# Mutating a minibinder against hypoxanthine phosphoribosyltransferase

The target was hypoxanthine phosphoribosyltransferase from the Terrabacteria group.

Target sequence: MDSTHRLVPLFTSQQIASRISELAAEIKRDYHDRCPLMLGVLKGSFVFLADLVRQLDFPVELDFIRVASYGAGQETSGRVKLLSEPVAAVEGRHVLLVEDIVDSGITTDFINGWLKAKGTASVKLCALLDKPSRRRREVGVDYRGFVVPDRFVVGYGLDMDEKYRNLPGISVLNGE

Starting binder sequence: MKEKNKLFIKEMVAYYKKEGNLTKEQMEIVVDIVKEDPPTKEDMKEFGEGFREMYKKLGYKVPQ

Folding the sequences together gives this model.
Amino acid sequence: MDSTHRLVPLFTSQQIASRISELAAEIKRDYHDRCPLMLGVLKGSFVFLADLVRQLDFPVELDFIRVASYGAGQETSGRVKLLSEPVAAVEGRHVLLVEDIVDSGITTDFINGWLKAKGTASVKLCALLDKPSRRRREVGVDYRGFVVPDRFVVGYGLDMDEKYRNLPGISVLNGE
Amino acid sequence: MKEKNKLFIKEMVAYYKKEGNLTKEQMEIVVDIVKEDPPTKEDMKEFGEGFREMYKKLGYKVPQ
């Protein structure tokens, strides 16, 4: 982007694919007979969700939820609003929430509360990346891809100002 | 070393042990973190022999 930013590859697409295969096996063990609703948190999870579900060789359903944090000057408030609900009813469903990254836990906590209020049968979290250094809410990560450093990461659906989502792997963006 | 950084280092050591290698770029990130937030002797014990082996095999001087 800027001449002062440098992308340093952290996880290649091959490494991500290998880890997703392992996560899929873990999920199959727990969900093969549940027909879970795989609920992707847009926009960042779209690549991860697509690659993950193609490894699940048992019945699953897909839907999406989109939330926004309030602008940069209000992120410290912990406010999140729902931009788009899933189309499918979630009541009585076994939901596996799929996120690209969990750092503060604010988004996850909000969605967990929303799902609970809707009467889901169960909710678990699958996160490709976990950045526990930034945690502000205690949330459980039931299926974890990688732990990332306290660095800004982009790629594989993750962005900076809508940039870099299309990178095939995950990179550290230096200059942050 | 802060706990958040120790978690990442342990993950990278585990990944190294599983895959038998790290990319140059992955190792550069590890080295940068270690320089910014040096481990104590206790931290080095937590990382175990795998950390030392990773550093040596990839051509870096093991921190002390």

All structures and binding outcomes described here were computed, and none was tested by experiment.

## Round 1: F8I

The mutation F8I, in the binder's first helix, made predicted binding far weaker. F8 had rested against target L10, V148 and P149, and the variant could not be placed reliably on the target. Isoleucine is also hydrophobic, but its shorter, branched side chain probably could not cover this patch as a flat ring did. The starting design remained the current lead.

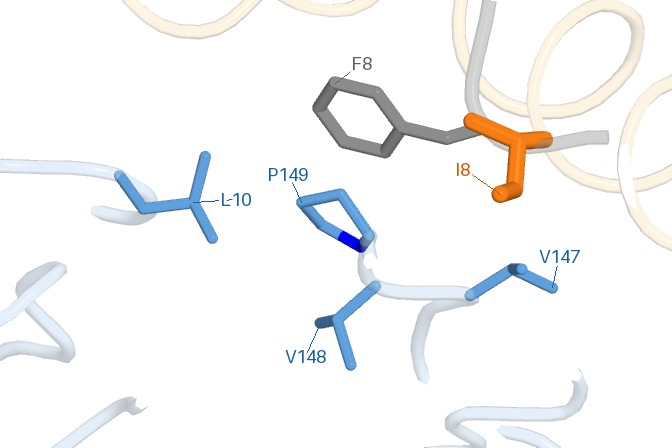
F8I beside target L10, V147, V148 and P149, with the old side chain in gray, the new one in orange and target residues in blue. In every panel, a dashed line is a polar contact in that particular model; the discussion ignores those that don't recur across predictions.

## Round 2: L58H

With L58H, in the binder's fourth helix, predicted affinity was essentially unchanged. Neither leucine nor histidine made a consistent contact with the target, which may explain why the change in polarity mattered so little. The mutation was not kept in this round.

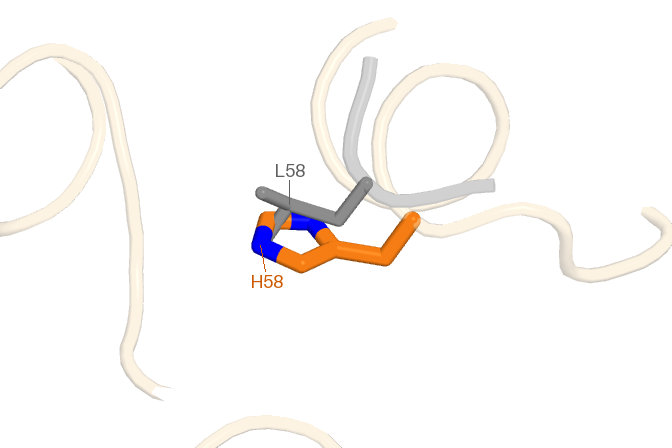
L58H, with no target residue near enough to be drawn.

## Round 3: E25M

E25M, in the second helix, left the binder far less likely to bind, by the model. E25 had lain against target V8 and P9, whereas the variant had no dependable bound arrangement. Those nonpolar neighbors might seem to suit methionine, so the contacts did not explain the loss. E25 was retained.

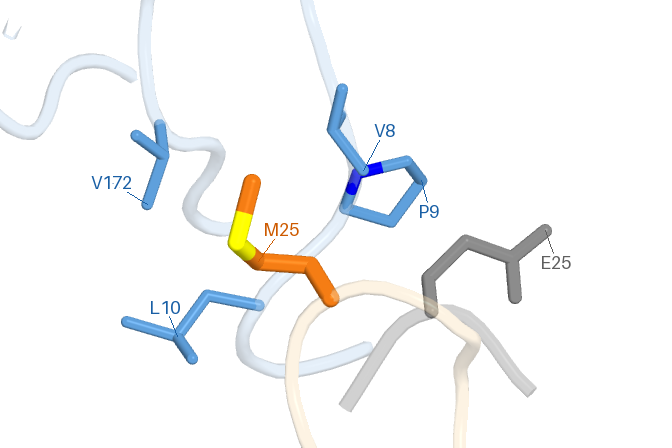
E25M with target V8, P9, L10 and V172.

## Round 4: F8R

Predicted affinity was far lower with F8R. A flexible, charged side chain replaced the ring that had covered target L10, V148 and P149, and the binder's position became uncertain. Burying a charge against nonpolar groups is generally costly. Together with round 1, this suggested that both the shape and the hydrophobicity of F8 mattered, and it stayed.

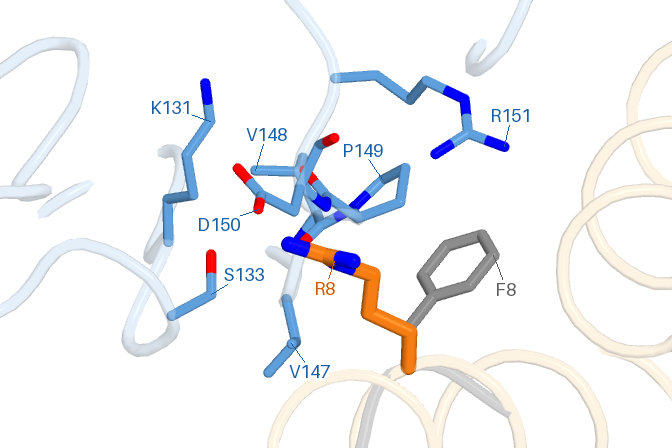
F8R, superimposed on the earlier design's pose, near target residues including V147, V148, P149 and D150.

## Round 5: E11N + Y15W

The first-helix pair E11N + Y15W weakened predicted binding and was set aside. Binder E11 had touched target V147, while binder Y15 had leaned on target Q15 and hydrogen-bonded to it. No trustworthy complex emerged for the variant. Asparagine may have been too short or tryptophan too bulky, but their effects could not be separated.

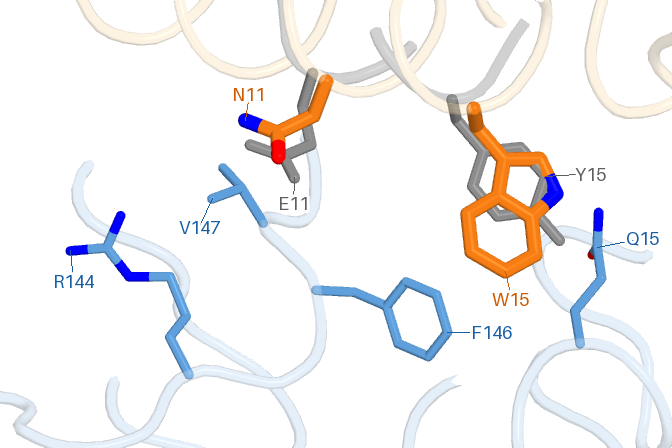
E11N + Y15W with target Q15, R144, F146 and V147.

## Round 6: I29Y

By the model, I29Y made the design less likely to bind. I29, on the binder's second helix, had nestled among target V8, L10 and V172, and the tyrosine variant could not be positioned with confidence. A large ring ending in a hydroxyl was plausibly a poor fit for this aliphatic cluster. The starting design was still the current lead.

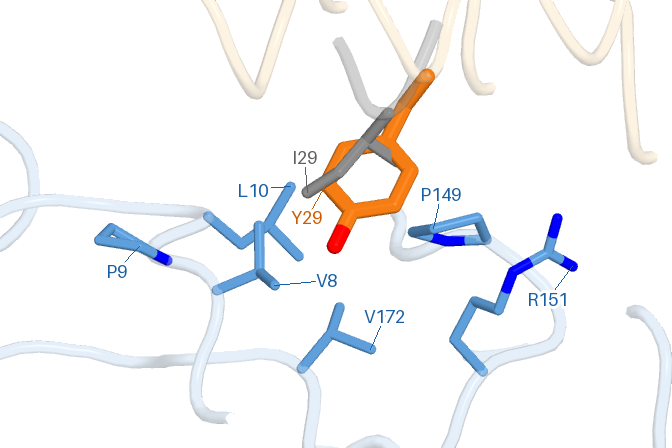
I29Y among target residues including V8, L10 and V172.

## Round 7: Y15I

Y15I made predicted binding stronger, and the variant became the current lead. Where tyrosine had engaged target Q15, isoleucine lay against target F11 and F146. Binder E19 took over hydrogen bonding to target Q15, and binder E11 gained contact with target F146 and a hydrogen bond to the backbone of target V147.

There were losses too: binder I29 parted from target L10 and V172, and binder I33 from target P149. A compact hydrophobic residue against two aromatic rings may have seated the first helix well enough to outweigh them.

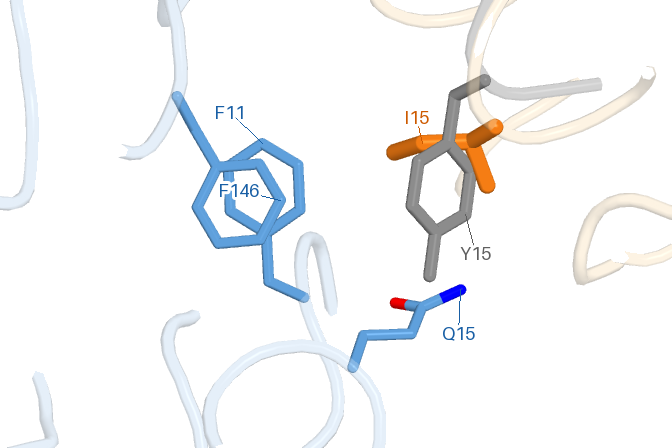
Y15I with target F11, Q15 and F146.

## Round 8: E11L

Relative to the current lead, now carrying I15, E11L gave far lower predicted affinity. Binder E11 had touched target F146 and hydrogen-bonded to the backbone of target V147, but the variant found no convincing placement. A leucine side chain cannot form hydrogen bonds, so it may have left that backbone group without a partner. The mutation was dropped.

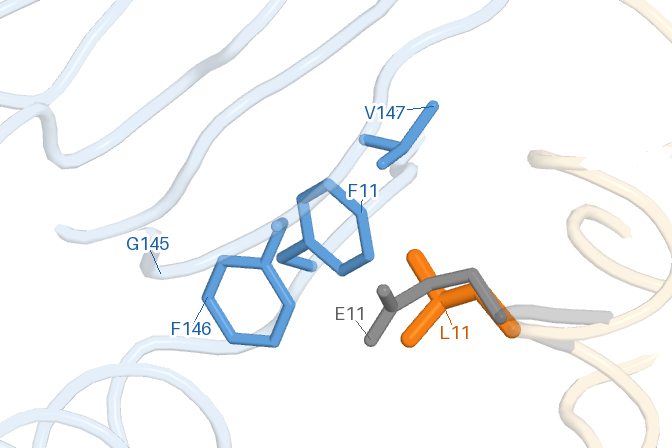
E11L beside target F11, G145, F146 and V147.

## Round 9: E11I

Predicted binding was far weaker with E11I, and the current lead stood. The complex was again too uncertain to show new contacts. Two differently shaped hydrophobic residues had now fared alike, suggesting that binder position 11 needed a polar tip for the target's V147 backbone, despite the nonpolar side chains nearby.

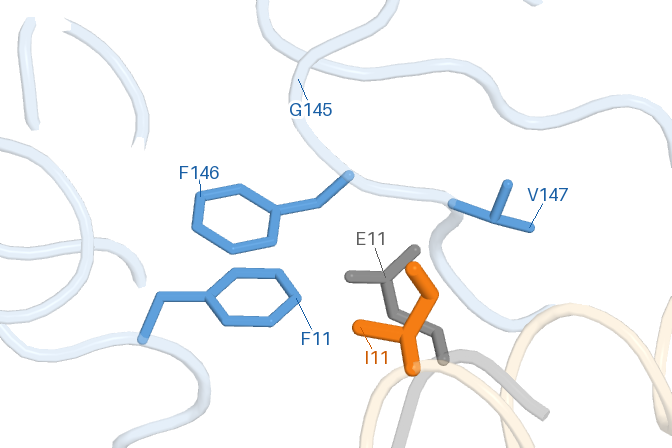
E11I beside target F11, G145, F146 and V147.

## Round 10: L7M

L7M, in the first helix, left the binder about as likely to bind, by the model. Methionine touched target P132 and V147 just as leucine had, consistent with one flexible hydrophobic residue standing in for another. A salt bridge between binder E36 and target R151 appeared without evident benefit. The current lead kept L7.

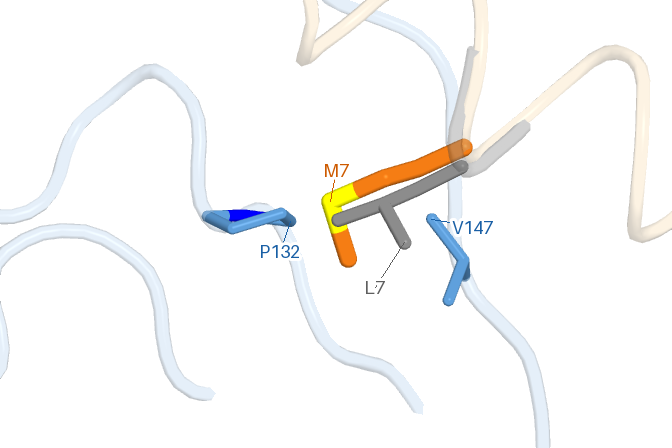
L7M with target P132 and V147.

## Round 11: Q26W

Predicted affinity fell sharply with Q26W, in the binder's second helix. Q26 had made hydrogen bonds to the backbone of target L10 and to target Q15, and the variant lacked a reliable binding geometry. Glutamine's amide can both donate and accept hydrogen bonds, an arrangement that the bulky indole probably could not reproduce. Q26 stayed.

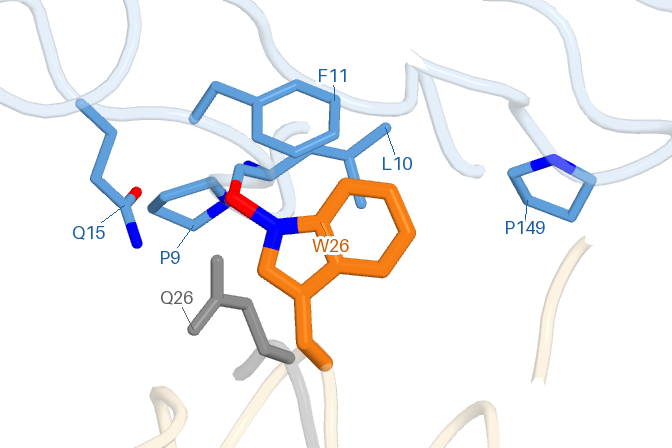
Q26W with target P9, L10, F11, Q15 and P149.

## Round 12: L7I

L7I weakened predicted binding and was not carried forward. Leucine had reached both P132 and V147 on the target, while isoleucine reached only V147. Since methionine had been tolerated, the likely difficulty was shape: isoleucine branches next to the backbone, which puts less of its bulk far from the helix.

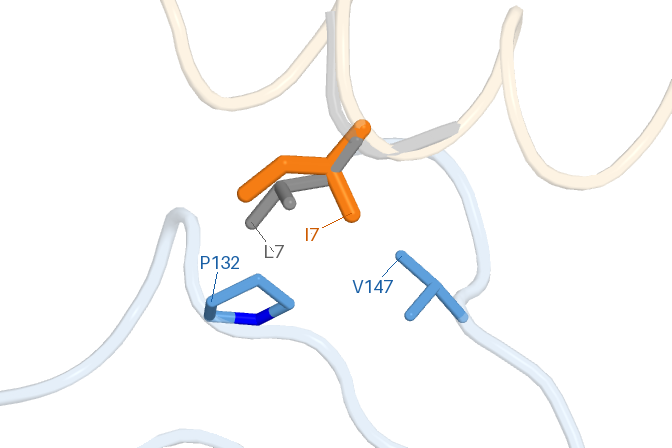
L7I with target P132 and V147.

## Round 13: I15T + E36W

The model rated I15T + E36W far less likely to bind than the current lead. Binder I15 had contacted target F11 and F146, whereas E36, in the second helix, had no persistent target partner in that design. The variant's placement was unreliable. A smaller, polar threonine may have weakened the packing against the two rings, but the tryptophan could also have contributed. Neither mutation was kept.

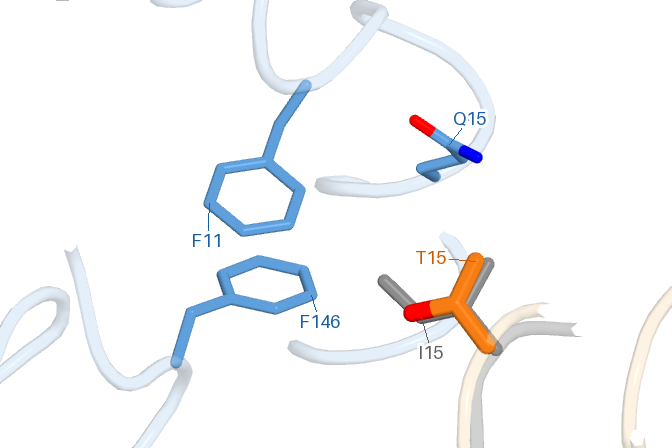
I15T beside target F11, Q15 and F146.

## Round 14: E11Q

With E11Q, predicted binding became far stronger, and the mutation joined Y15I in the current lead. Glutamine preserved the contact with target F146 and the hydrogen bond to the target's V147 backbone, and added packing against target F11 and V147. Elsewhere, binder I29 regained target L10 and binder E36 paired with target R151, while binder M12 lost touch with target F11.

Glutamine has glutamate's reach but no charge, so it probably cost less to bury beside aromatic rings. Unlike leucine or isoleucine, it could still satisfy the backbone. The shorter amide of asparagine might not have reached, although round 5 had not tested that mutation alone.

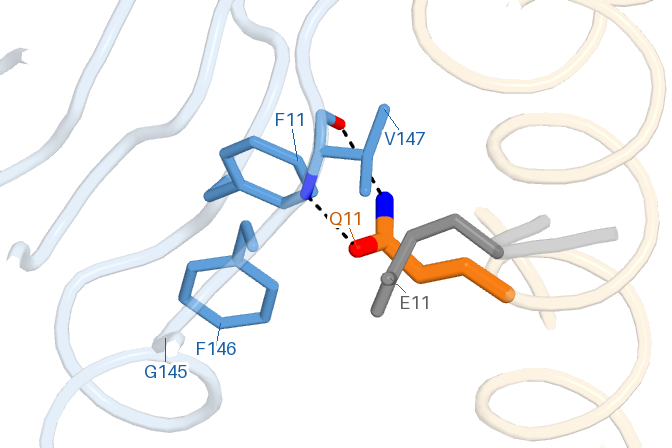
E11Q beside target F11, G145, F146 and V147.

## Round 15: K4A

K4A, near the start of the first helix, raised predicted affinity and was carried forward. Lysine had formed a salt bridge with target D150 in the starting design, but in the current lead it only touched target S133. Alanine contacted both P132 and S133. Its small size may have let the helix sit closer, and its strong helical preference may also have helped.

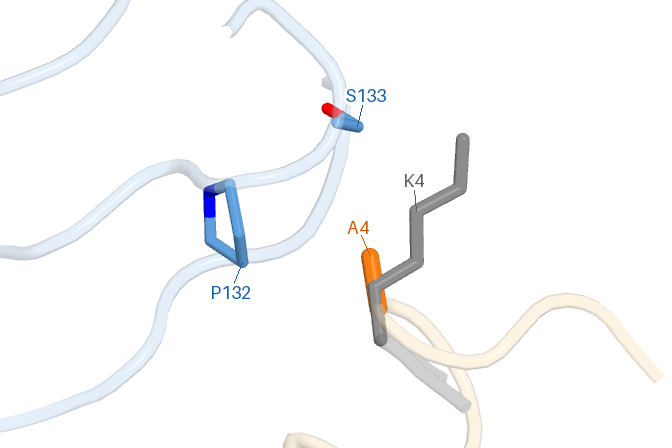
K4A with target P132 and S133.

## Round 16: I33V + L58H

Predicted binding was stronger with I33V + L58H, and both mutations were kept. Valine, in the second helix, touched target P149 as isoleucine had, and binder position 58 still had no regular target contact. A new salt bridge linked binder E28 to target R6.

L58H alone had been neutral in round 2, which pointed toward I33V, though that test used a different background. The smaller side chain may have let the second helix settle differently, but the contacts at the mutated positions did not explain the gain.

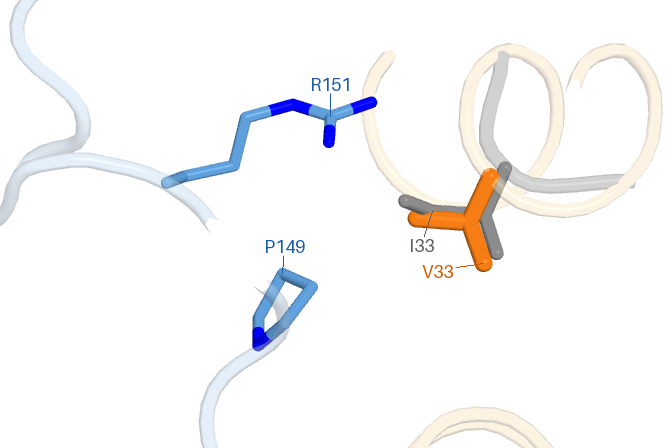
I33V with target P149 and R151.

## The final design

The best design overall came from round 16 and carried K4A + E11Q + Y15I + I33V + L58H. Its predicted binding was far stronger than that of the starting design, and its interface was modeled with confidence.

Final binder sequence: MKEANKLFIKQMVAIYKKEGNLTKEQMEIVVDVVKEDPPTKEDMKEFGEGFREMYKKHGYKVPQ

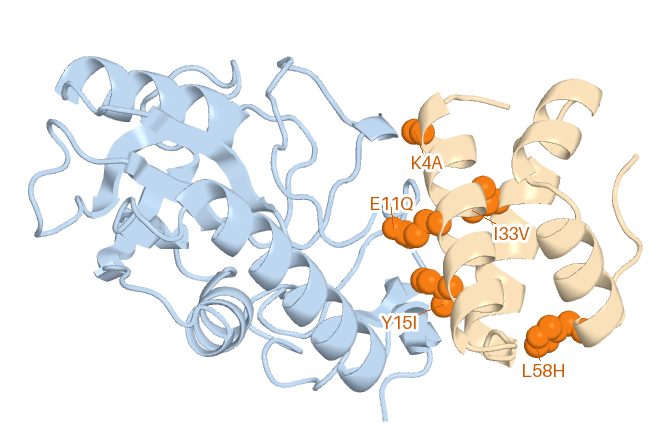
The whole final complex, with the target in pale blue, the binder in pale orange and side chains that differ from the start as orange spheres.

## What the target wants from a binder

The predictions favored two helices laid against a largely nonpolar set of target strands. On the binder's first helix, they preferred aromatic F8 over target L10 and V147 to P149, neutral Q11 hydrogen-bonded to the target's V147 backbone, and compact, hydrophobic I15 against target F11. Small alanine suited position 4, and either leucine or methionine served at position 7.

On the second helix, the favored design used Q26 to hydrogen-bond to target L10 and Q15, aliphatic I29 to fit among target V8, L10 and V172, and V33 to meet target P149. Binder E25 lay against target V8 and P9. Binder K18, E28 and E36 formed modeled salt bridges with target E22, R6 and R151, respectively, though none was tested alone.

The predictions argued against isoleucine at binder position 7, isoleucine or arginine at 8, methionine at 25, and large rings at 26 or 29. They also disfavored hydrophobic replacements at 11 and 26: where a binder side chain reached the target's backbone, glutamine gave the strongest predicted binding of the residues tried.